Small changes on a nanobody facing a NifU-like domain protein

The target is a NifU-like domain protein from unclassified Planctomycetota, and the binder is a nanobody.

Target sequence: MKWSWWPFGRRRVATGDPARVAQAEAVLAELRPRFRADGGDVTLLGVDGGRVRVELRGACRSCAASVLTLKGALEPRLREQLDWFERLDS

Starting nanobody, numbered straight along the chain: EVQLVESGGGLVQAGESLRLSCAASGSLGPIYVVGWYRQPPGKQREGVAAISHIDITAYAESVKGRFAISKANAKNTVYLQMNSLRPEDTAVYYCKVDLPRSSYWGQGTQVTVSS

Backbone model:
Amino acid sequence: MKWSWWPFGRRRVATGDPARVAQAEAVLAELRPRFRADGGDVTLLGVDGGRVRVELRGACRSCAASVLTLKGALEPRLREQLDWFERLDS
Amino acid sequence: EVQLVESGGGLVQAGESLRLSCAASGSLGPIYVVGWYRQPPGKQREGVAAISHIDITAYAESVKGRFAISKANAKNTVYLQMNSLRPEDTAVYYCKVDLPRSSYWGQGTQVTVSS
Repeated sequence: MKWSWWPFGRRRVATGDPARVAQAEAVLAELRPRFRADGGDVTLLGVDGGRVRVELRGACRSCAASVLTLKGALEPRLREQLDWFERLDS
Repeated sequence: EVQLVESGGGLVQAGESLRLSCAASGSLGPIYVVGWYRQPPGKQREGVAAISHIDITAYAESVKGRFAISKANAKNTVYLQMNSLRPEDTAVYYCKVDLPRSSYWGQGTQVTVSS
């Protein structure tokens, strides 16, 4: 039995192997508070083979130049935790 | 080493429900994902549903809204509730656990859905 909070509609659902999606999402969830503290957010779009696709959203005045820095925090963490990981696409 | 034992498979009619269980022989540690895969007759194994150590779930599009994955940490057991079953859900269902440096498969349990 599972309770669901996904009432409808507009929310995109990450595509790919469910296990790899869940693994990638757990890594993102670990870092998401930090992204949000910097005025941004990250959304998992999907996993294709070893490729993790994300959308980086939001910006603060200093974050436009530091999107590469946020990706730089995320990619090593993905590589550390996911043995199938090859690259991060944004 | 982790051993996984699936149970709960069987023969059912379309529209009925089944609940699969995957029991792990030992502690999975603090970081893991448990997934269900299936291999339909004559096809490659495909992912069905997964749940992480922090209860993040994901589903294949073909089963979303019909299947629900859950876990009982005290029993080292993960469940797959399969509702509104269809003949195309017929497959051998496998449990897999992914740990940071290793993964383990169960032996599989047959699910057959007749029309």

The structures here, and every effect on binding, are computed from how a structure prediction model rates the interface; nothing was measured in a lab.

The first variant changes two positions in the binder's CDR2, I54R and Y59W. The reference, always the best design so far, is for now the starting nanobody. In it, I54 packs against A26 on a helix of the target, and Y59 lightly touches the target's P18. What I54R and Y59W do together, basically, is reduce predicted binding. The model no longer places the binder confidently, so there are no new contacts to read. One plausible factor is that arginine brings charge to a spot where isoleucine met a nonpolar alanine, but the pair can't be separated. The starting design stays the reference.

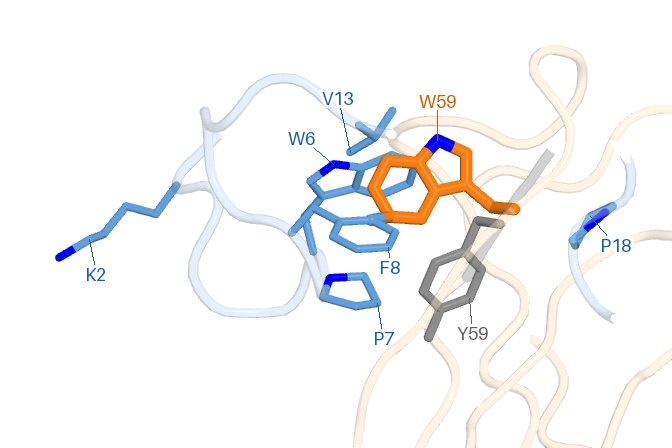
Y59W near target residues P18, V13 and W6, with the old side chain in gray, the new one in orange and the target's residues in blue. Dashes in these pictures mark polar contacts in a single prediction; the text counts only contacts that most of the models share.

The next variant stays in CDR2 with T57I and Y59L. T57 has no lasting contact with the target, while Y59 grazes P18. Predicted affinity of the binder for the target following T57I and Y59L, with the starting design as reference, decreases. Again the model finds no placement it trusts. Leucine lacks tyrosine's aromatic ring, which may matter beside P18, though T57I could also contribute. The reference is unchanged.

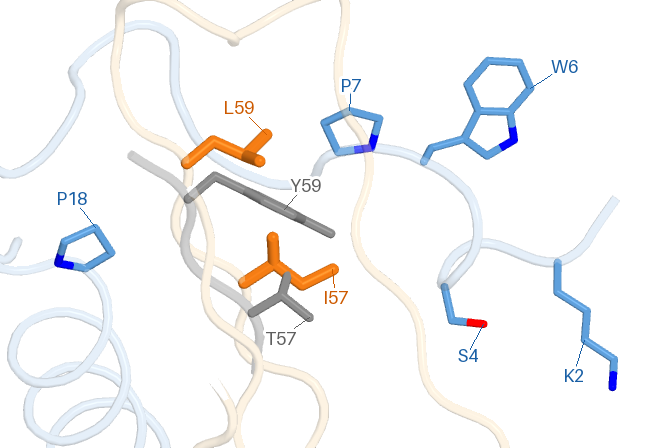
T57I and Y59L, with target residues P18, P7 and W6 among those drawn.

A50M and P100N come next, one in CDR2 and one in CDR3. A50 packs against P18 and A19 of the target, and P100 makes slight contact with the target's D83. The A50M and P100N variant is likely to bind the target less avidly than the reference. No reliable pose comes out of the prediction. Methionine is much longer than alanine, so it may be too big for a place where A50 already sits against the helix. P100N remains a possible contributor, and the starting design is kept.

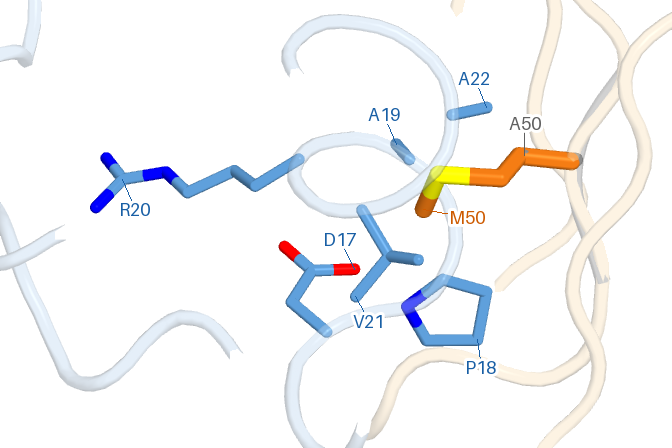
A50M laid onto the earlier design's pose, near target residues P18, A19 and A22.

Then V33Q in CDR1 is paired with I56Y in CDR2. V33 packs against A19, A22 and Q23 of the target, and I56 against E25 and A26. Basically, what V33Q and I56Y do is reduce binding, by the model's estimate. The interface can't be placed with confidence. Glutamine is longer and more polar than valine, probably a poor match for two alanines, but I56Y changes a contact residue too. The reference still stands.

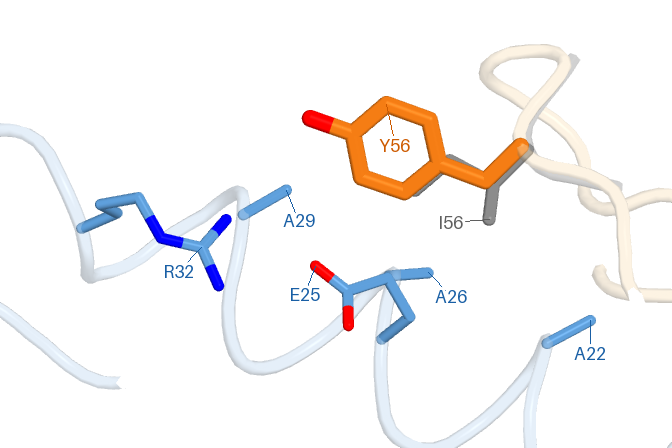
I56Y laid onto the earlier design's pose, near target residues E25, A26 and A29.

I31K is a single change in CDR1. I31 has no steady contact with the target, so this variant asks what a long, positively charged side chain does there. Predicted affinity of the binder for the target following I31K, with the starting design as reference, increases. K31 now forms a salt bridge with the target's E30, while also sitting close to R77, which carries the same charge. The attraction to E30 probably outweighs the repulsion from R77. The variant with K31 becomes the new reference.

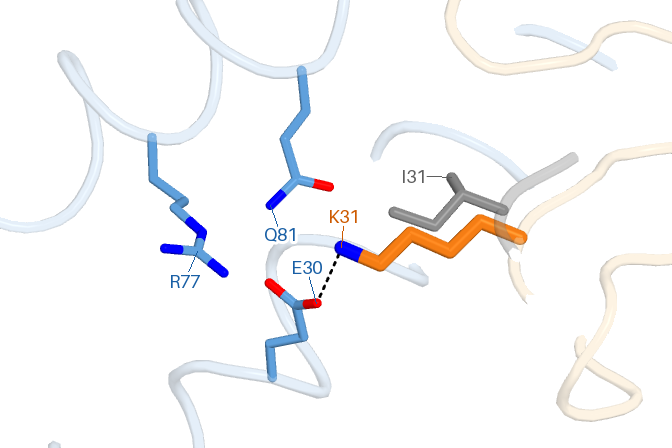
I31K near target residues E30, R77 and Q81.

Back in CDR2, I54W is made alone on the K31 design. I54 still packs against the target's A26. The I54W variant is likely to bind the target far less avidly than the reference. The confident pose disappears. Since nothing else changes, the predicted loss belongs to this swap. Tryptophan is nonpolar enough for the surroundings but far bulkier than isoleucine, so size is the likelier problem. K31 with the original I54 remains the reference.

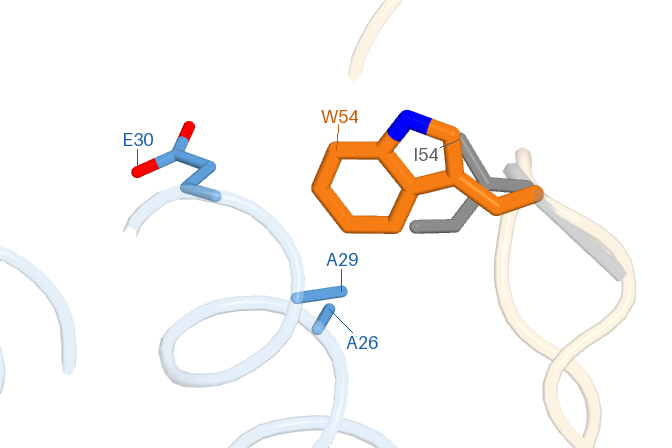
I54W laid onto the earlier design's pose, near target residues A26, A29 and E30.

S52K and I54M change two CDR2 residues together. S52 makes only a light contact with A22 of the target, and I54 packs against A26. What S52K and I54M do, basically, is sharply reduce predicted binding. The model offers no dependable placement for either new side chain. Lysine puts a long, charged chain where a small serine faced an alanine, which may be costly, but the data don't separate it from I54M. The reference doesn't move.

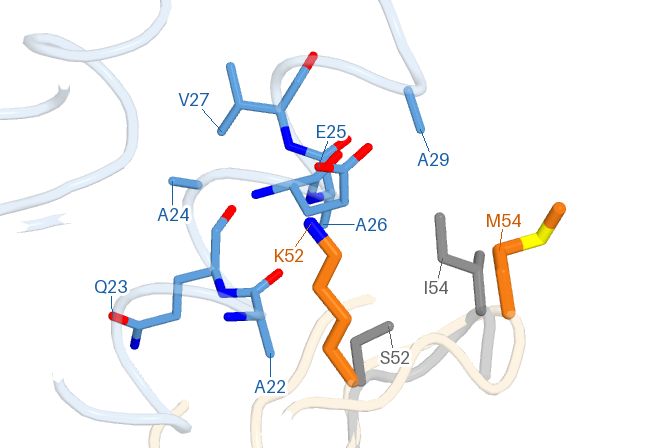
S52K and I54M laid onto the earlier design's pose, near target residues A22, A26 and A29.

V33P and Y59L form the next pair. V33 packs against A19, A22 and Q23 of the target, and Y59 lightly touches P18. Predicted affinity of the binder for the target following V33P and Y59L, with the K31 design as reference, falls steeply. The binder's position becomes uncertain. Proline is nonpolar, as valine is, so a change in polarity at position 33 doesn't account for the result, and the contacts offer no clear answer. The K31 design is retained.

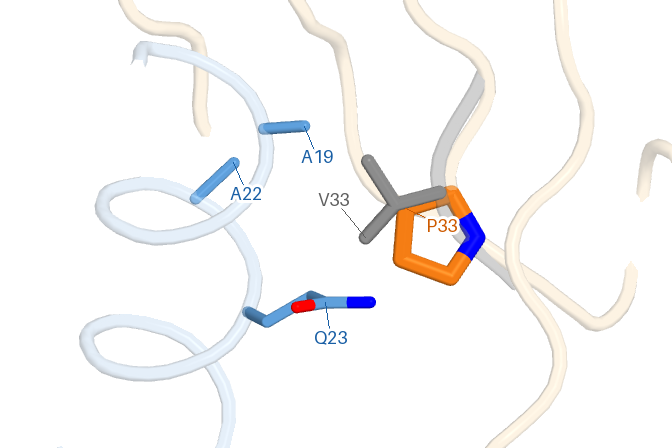
V33P laid onto the earlier design's pose, near target residues A19, A22 and Q23.

I54V and A58M are both in CDR2. I54 packs against A26, and A58 against P18 and V21, all on the target. The I54V and A58M variant is likely to bind the target much less avidly than the reference. Once more, the pose can't be trusted. Valine is only a little smaller than isoleucine, while methionine is far larger than alanine, so A58M looks the likelier culprit, without being proven so. Neither change is kept.

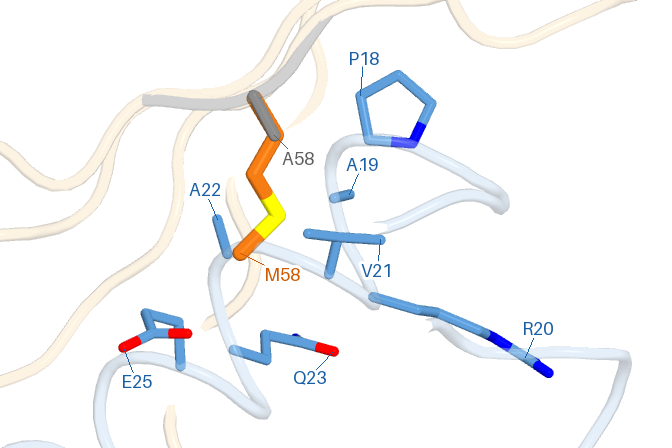
A58M laid onto the earlier design's pose, near target residues P18, V21 and A22.

A58W changes that same alanine on its own. A58 packs against the target's P18 and V21, with only a methyl group for a side chain. What A58W does, basically, is cut predicted binding heavily. The model loses its confident view of the interface. Here the effect can be assigned to position 58, and the simplest inference is that tryptophan's bulk doesn't fit where alanine sits close to the target. A58 stays in the reference.

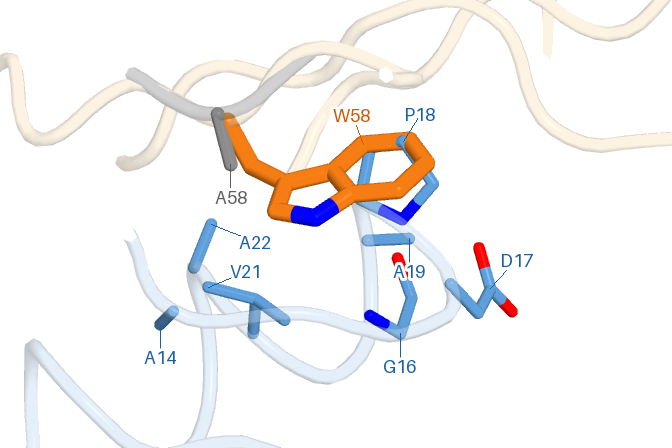
A58W laid onto the earlier design's pose, near target residues P18, A19 and V21.

The next variant combines A58Y with Y59I, moving the aromatic ring from one CDR2 position to its neighbor. A58 packs against P18 and V21 of the target; Y59 has just a light contact with P18. Predicted affinity of the binder for the target following A58Y and Y59I, with the K31 design as reference, drops by a large margin. No clear pose remains. Tyrosine is smaller than tryptophan but still much larger than alanine, so crowding at position 58 is again plausible, with Y59I as a possible partner in the loss. The reference is the same as before.

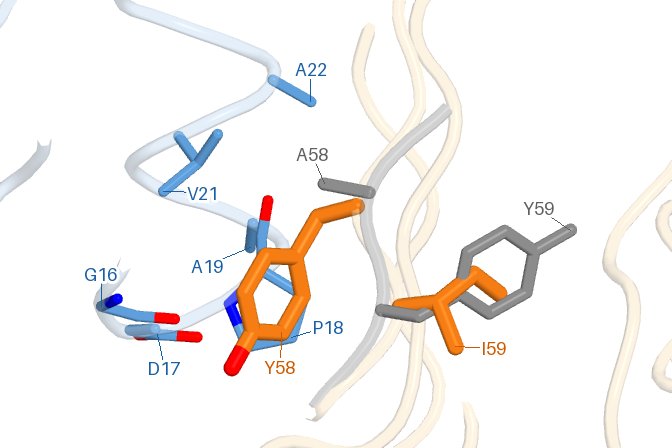
A58Y and Y59I laid onto the earlier design's pose, near target residues P18, A19 and V21.

K31G and I56L touch two separate parts of the interface. K31 makes the salt bridge with the target's E30 and lies near R77, while I56 packs against E25 and A26. The K31G and I56L variant is likely to bind the target far less avidly than the reference. Its interface isn't confidently resolved. Glycine has no charge to offer E30, which is a reasonable explanation, though I56L also alters a packing residue. K31 and I56 are both kept.

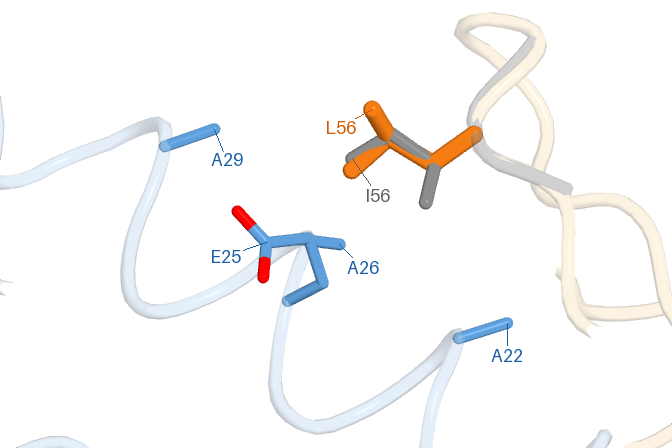
I56L laid onto the earlier design's pose, near target residues E25, A26 and A29.

K31F comes with A58G. K31 pairs with E30 of the target despite the nearby R77, and A58 packs against P18 and V21. Basically, what K31F and A58G do is greatly weaken binding, as predicted. The model can't settle the binder on the target. Phenylalanine has size but no charge, so it can't replace the salt bridge. Glycine removes alanine's small packing group, and the two effects can't be told apart. The K31 design continues as the reference.

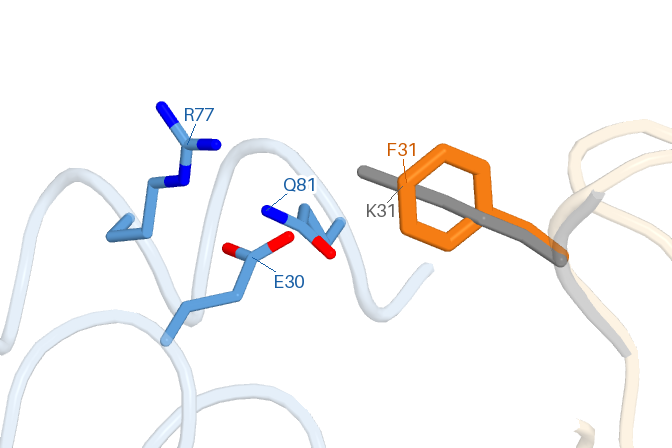
K31F laid onto the earlier design's pose, near target residues E30, R77 and Q81.

P100R and S102R add two arginines to CDR3. In the current reference, neither P100 nor S102 has a steady contact with the target. Predicted affinity of the binder for the target following P100R and S102R, with the K31 design as reference, increases. R100 now makes light contact with E80, Q81 and D83, while R102 still has no steady contact. Positive charge near the acidic E80 and D83 may help, but the benefit belongs to the pair, since neither arginine is tried alone. Both are carried forward alongside K31.

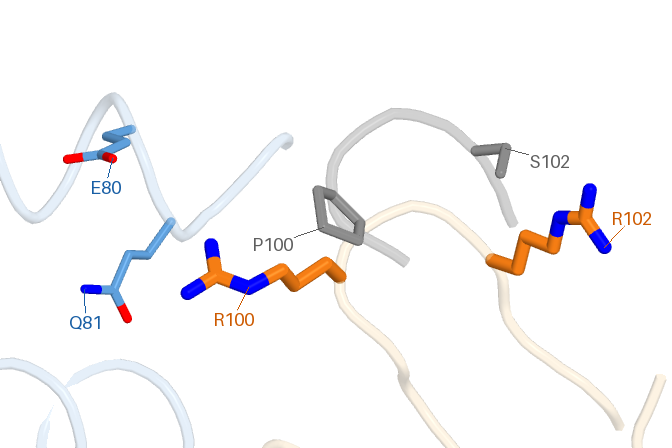
P100R and S102R, with target residues E80 and Q81.

On this new reference, V33Y is paired with S52R. V33 packs against the target's A19, A22 and Q23, and S52 lightly touches A22. The V33Y and S52R variant is likely to bind the target far less avidly than the reference. There is no firm pose to interpret. Both changes put much larger side chains where small ones met A22, so crowding is a fair inference, whichever change matters more. V33 and S52 remain in place.

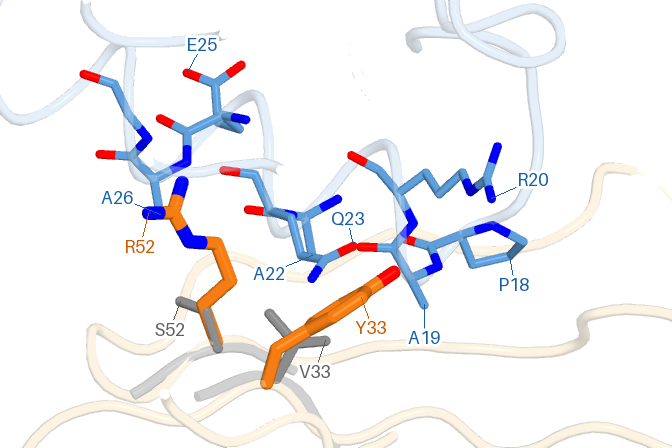
V33Y and S52R laid onto the earlier design's pose, near target residues A19, A22 and Q23.

V33F and I56H follow. V33 packs against A19, A22 and Q23, and I56 against E25 and A26, all on the target. What V33F and I56H do, basically, is strongly reduce predicted binding. The placement is lost here too. Phenylalanine is nonpolar but much bigger than valine, suggesting that being greasy isn't enough at position 33. Histidine, more polar than isoleucine, may add to the loss. The reference keeps both original residues.

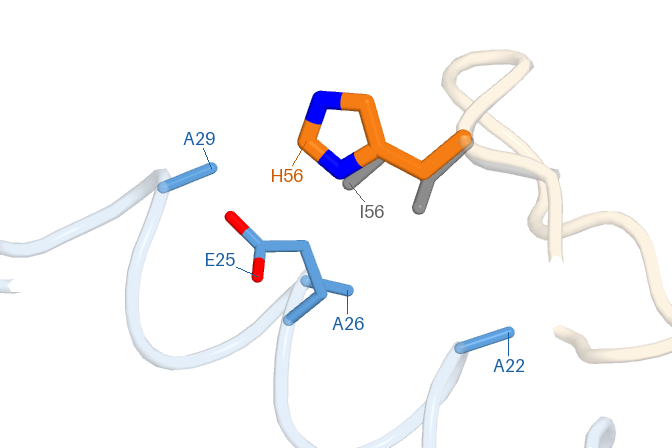
I56H laid onto the earlier design's pose, near target residues E25, A26 and A29.

D98F and R101S are both in CDR3. D98 lightly touches A19 and Q23 of the target, and R101 lightly touches D83. Predicted affinity of the binder for the target following D98F and R101S, with the design carrying K31, R100 and R102 as reference, increases. F98 now packs properly against A19 and Q23, and S101 keeps a light contact with D83. Elsewhere, the binder's Y37 gains packing on D17, while I54 loses its firm packing on A26. A large nonpolar ring probably covers A19 better than a charged aspartate, though R101S shares in the result. Both changes enter the reference.

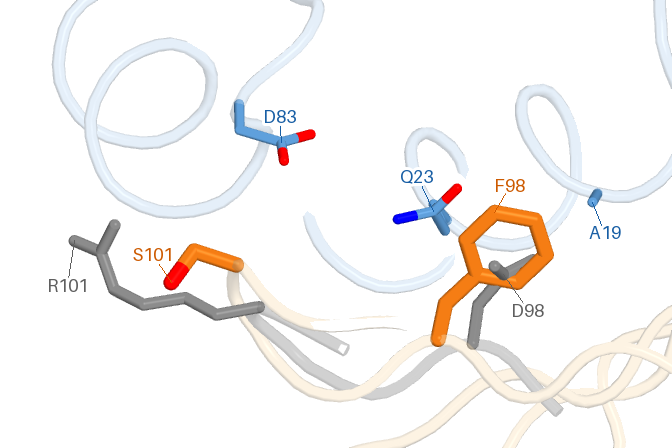
D98F and R101S near target residues A19, Q23 and D83.

Y59N and F98Y are then made together. Y59 lightly touches the target's P18, and F98 packs against A19 and Q23. The Y59N and F98Y variant is likely to bind the target less avidly than the reference. Yet N59 still grazes P18, and Y98 still packs against A19 and Q23. The listed contacts therefore don't explain the predicted drop, and it can't be assigned to one change. Y59 and F98 are kept.

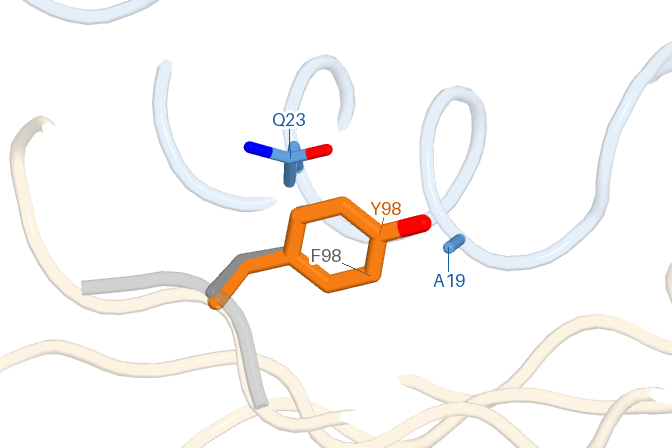
F98Y near target residues A19 and Q23.

I54L and F98L put leucine at two positions. In the reference, I54 has light contacts with A26 and A29 of the target, and F98 packs against A19 and Q23. What I54L and F98L do, basically, is leave predicted binding about as it was. L54 packs more firmly on A26, L98 still packs against A19 and Q23, and K31 gains a hydrogen bond to Q81. Leucine is nonpolar like the residues it replaces, which may be why the pair is tolerated, but the extra contacts bring no clear predicted gain. The reference stays as it is.

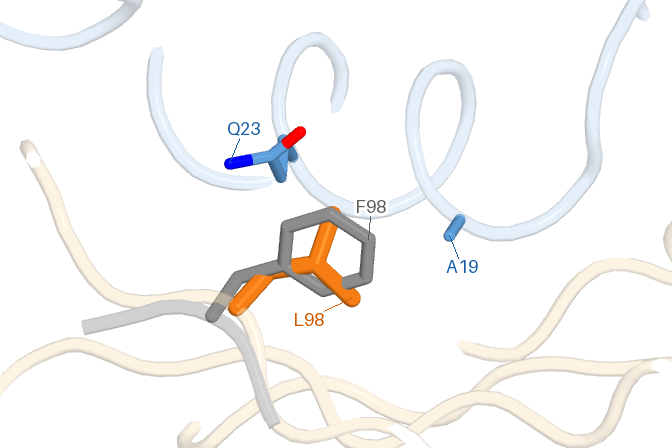
F98L near target residues A19 and Q23.

The best design overall is therefore the one that gained D98F and R101S, on top of I31K, P100R and S102R. It is predicted to bind far better than the starting nanobody, with moderate confidence in the modelled interface.

Best design: EVQLVESGGGLVQAGESLRLSCAASGSLGPKYVVGWYRQPPGKQREGVAAISHIDITAYAESVKGRFAISKANAKNTVYLQMNSLRPEDTAVYYCKVFLRSRSYWGQGTQVTVSS

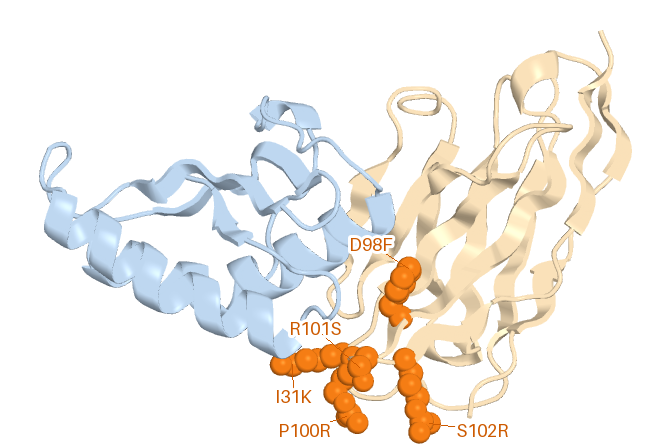
The whole final complex, with the target in pale blue, the binder in pale orange and the side chains that differ from the start as orange spheres.

What does this target want from a binder? Much of the modelled interface lies along a helix running from P18 to E30, where small residues such as A19, A22 and A26 leave room for close packing. The predictions favor compact, nonpolar side chains against it. At position 58, alanine packs on P18 and V21, and tryptophan alone is predicted to be very harmful; methionine, tyrosine and glycine also do badly, though always in pairs. A50 has a similar role, and its one replacement, methionine, loses in company with P100N.

V33 meets A19, A22 and Q23, and glutamine, proline, tyrosine and phenylalanine all appear in losing pairs, so valine is the sensible choice there. The same caution applies to I56, which packs on E25 and A26. At position 54, tryptophan alone is strongly disfavored, while leucine is tolerated alongside F98L. Y59 is best left alone for now: every variant that changes it is predicted to be worse, but none changes it by itself.

Charge pays where the target offers an opposite charge. K31 is the clearest case, because it was tested alone and reaches E30, even with R77 nearby. Arginines at 100 and 102 are favored as a pair, with only R100 seen touching the target. Long positive chains at position 52, facing A22, appear only in variants with large predicted losses.

At position 98, the predictions favor a nonpolar side chain that can pack on A19 and Q23. Phenylalanine arrives with R101S in a better design, and leucine holds level alongside I54L. Y37, which makes a hydrogen bond to D17 and packs on it, was never varied, so the modelled contact is a reason to keep it rather than proof that it's needed. Above all, the predictions advise against forcing bulk into the close-packed CDR2 positions, and against giving up the positive charge facing E30.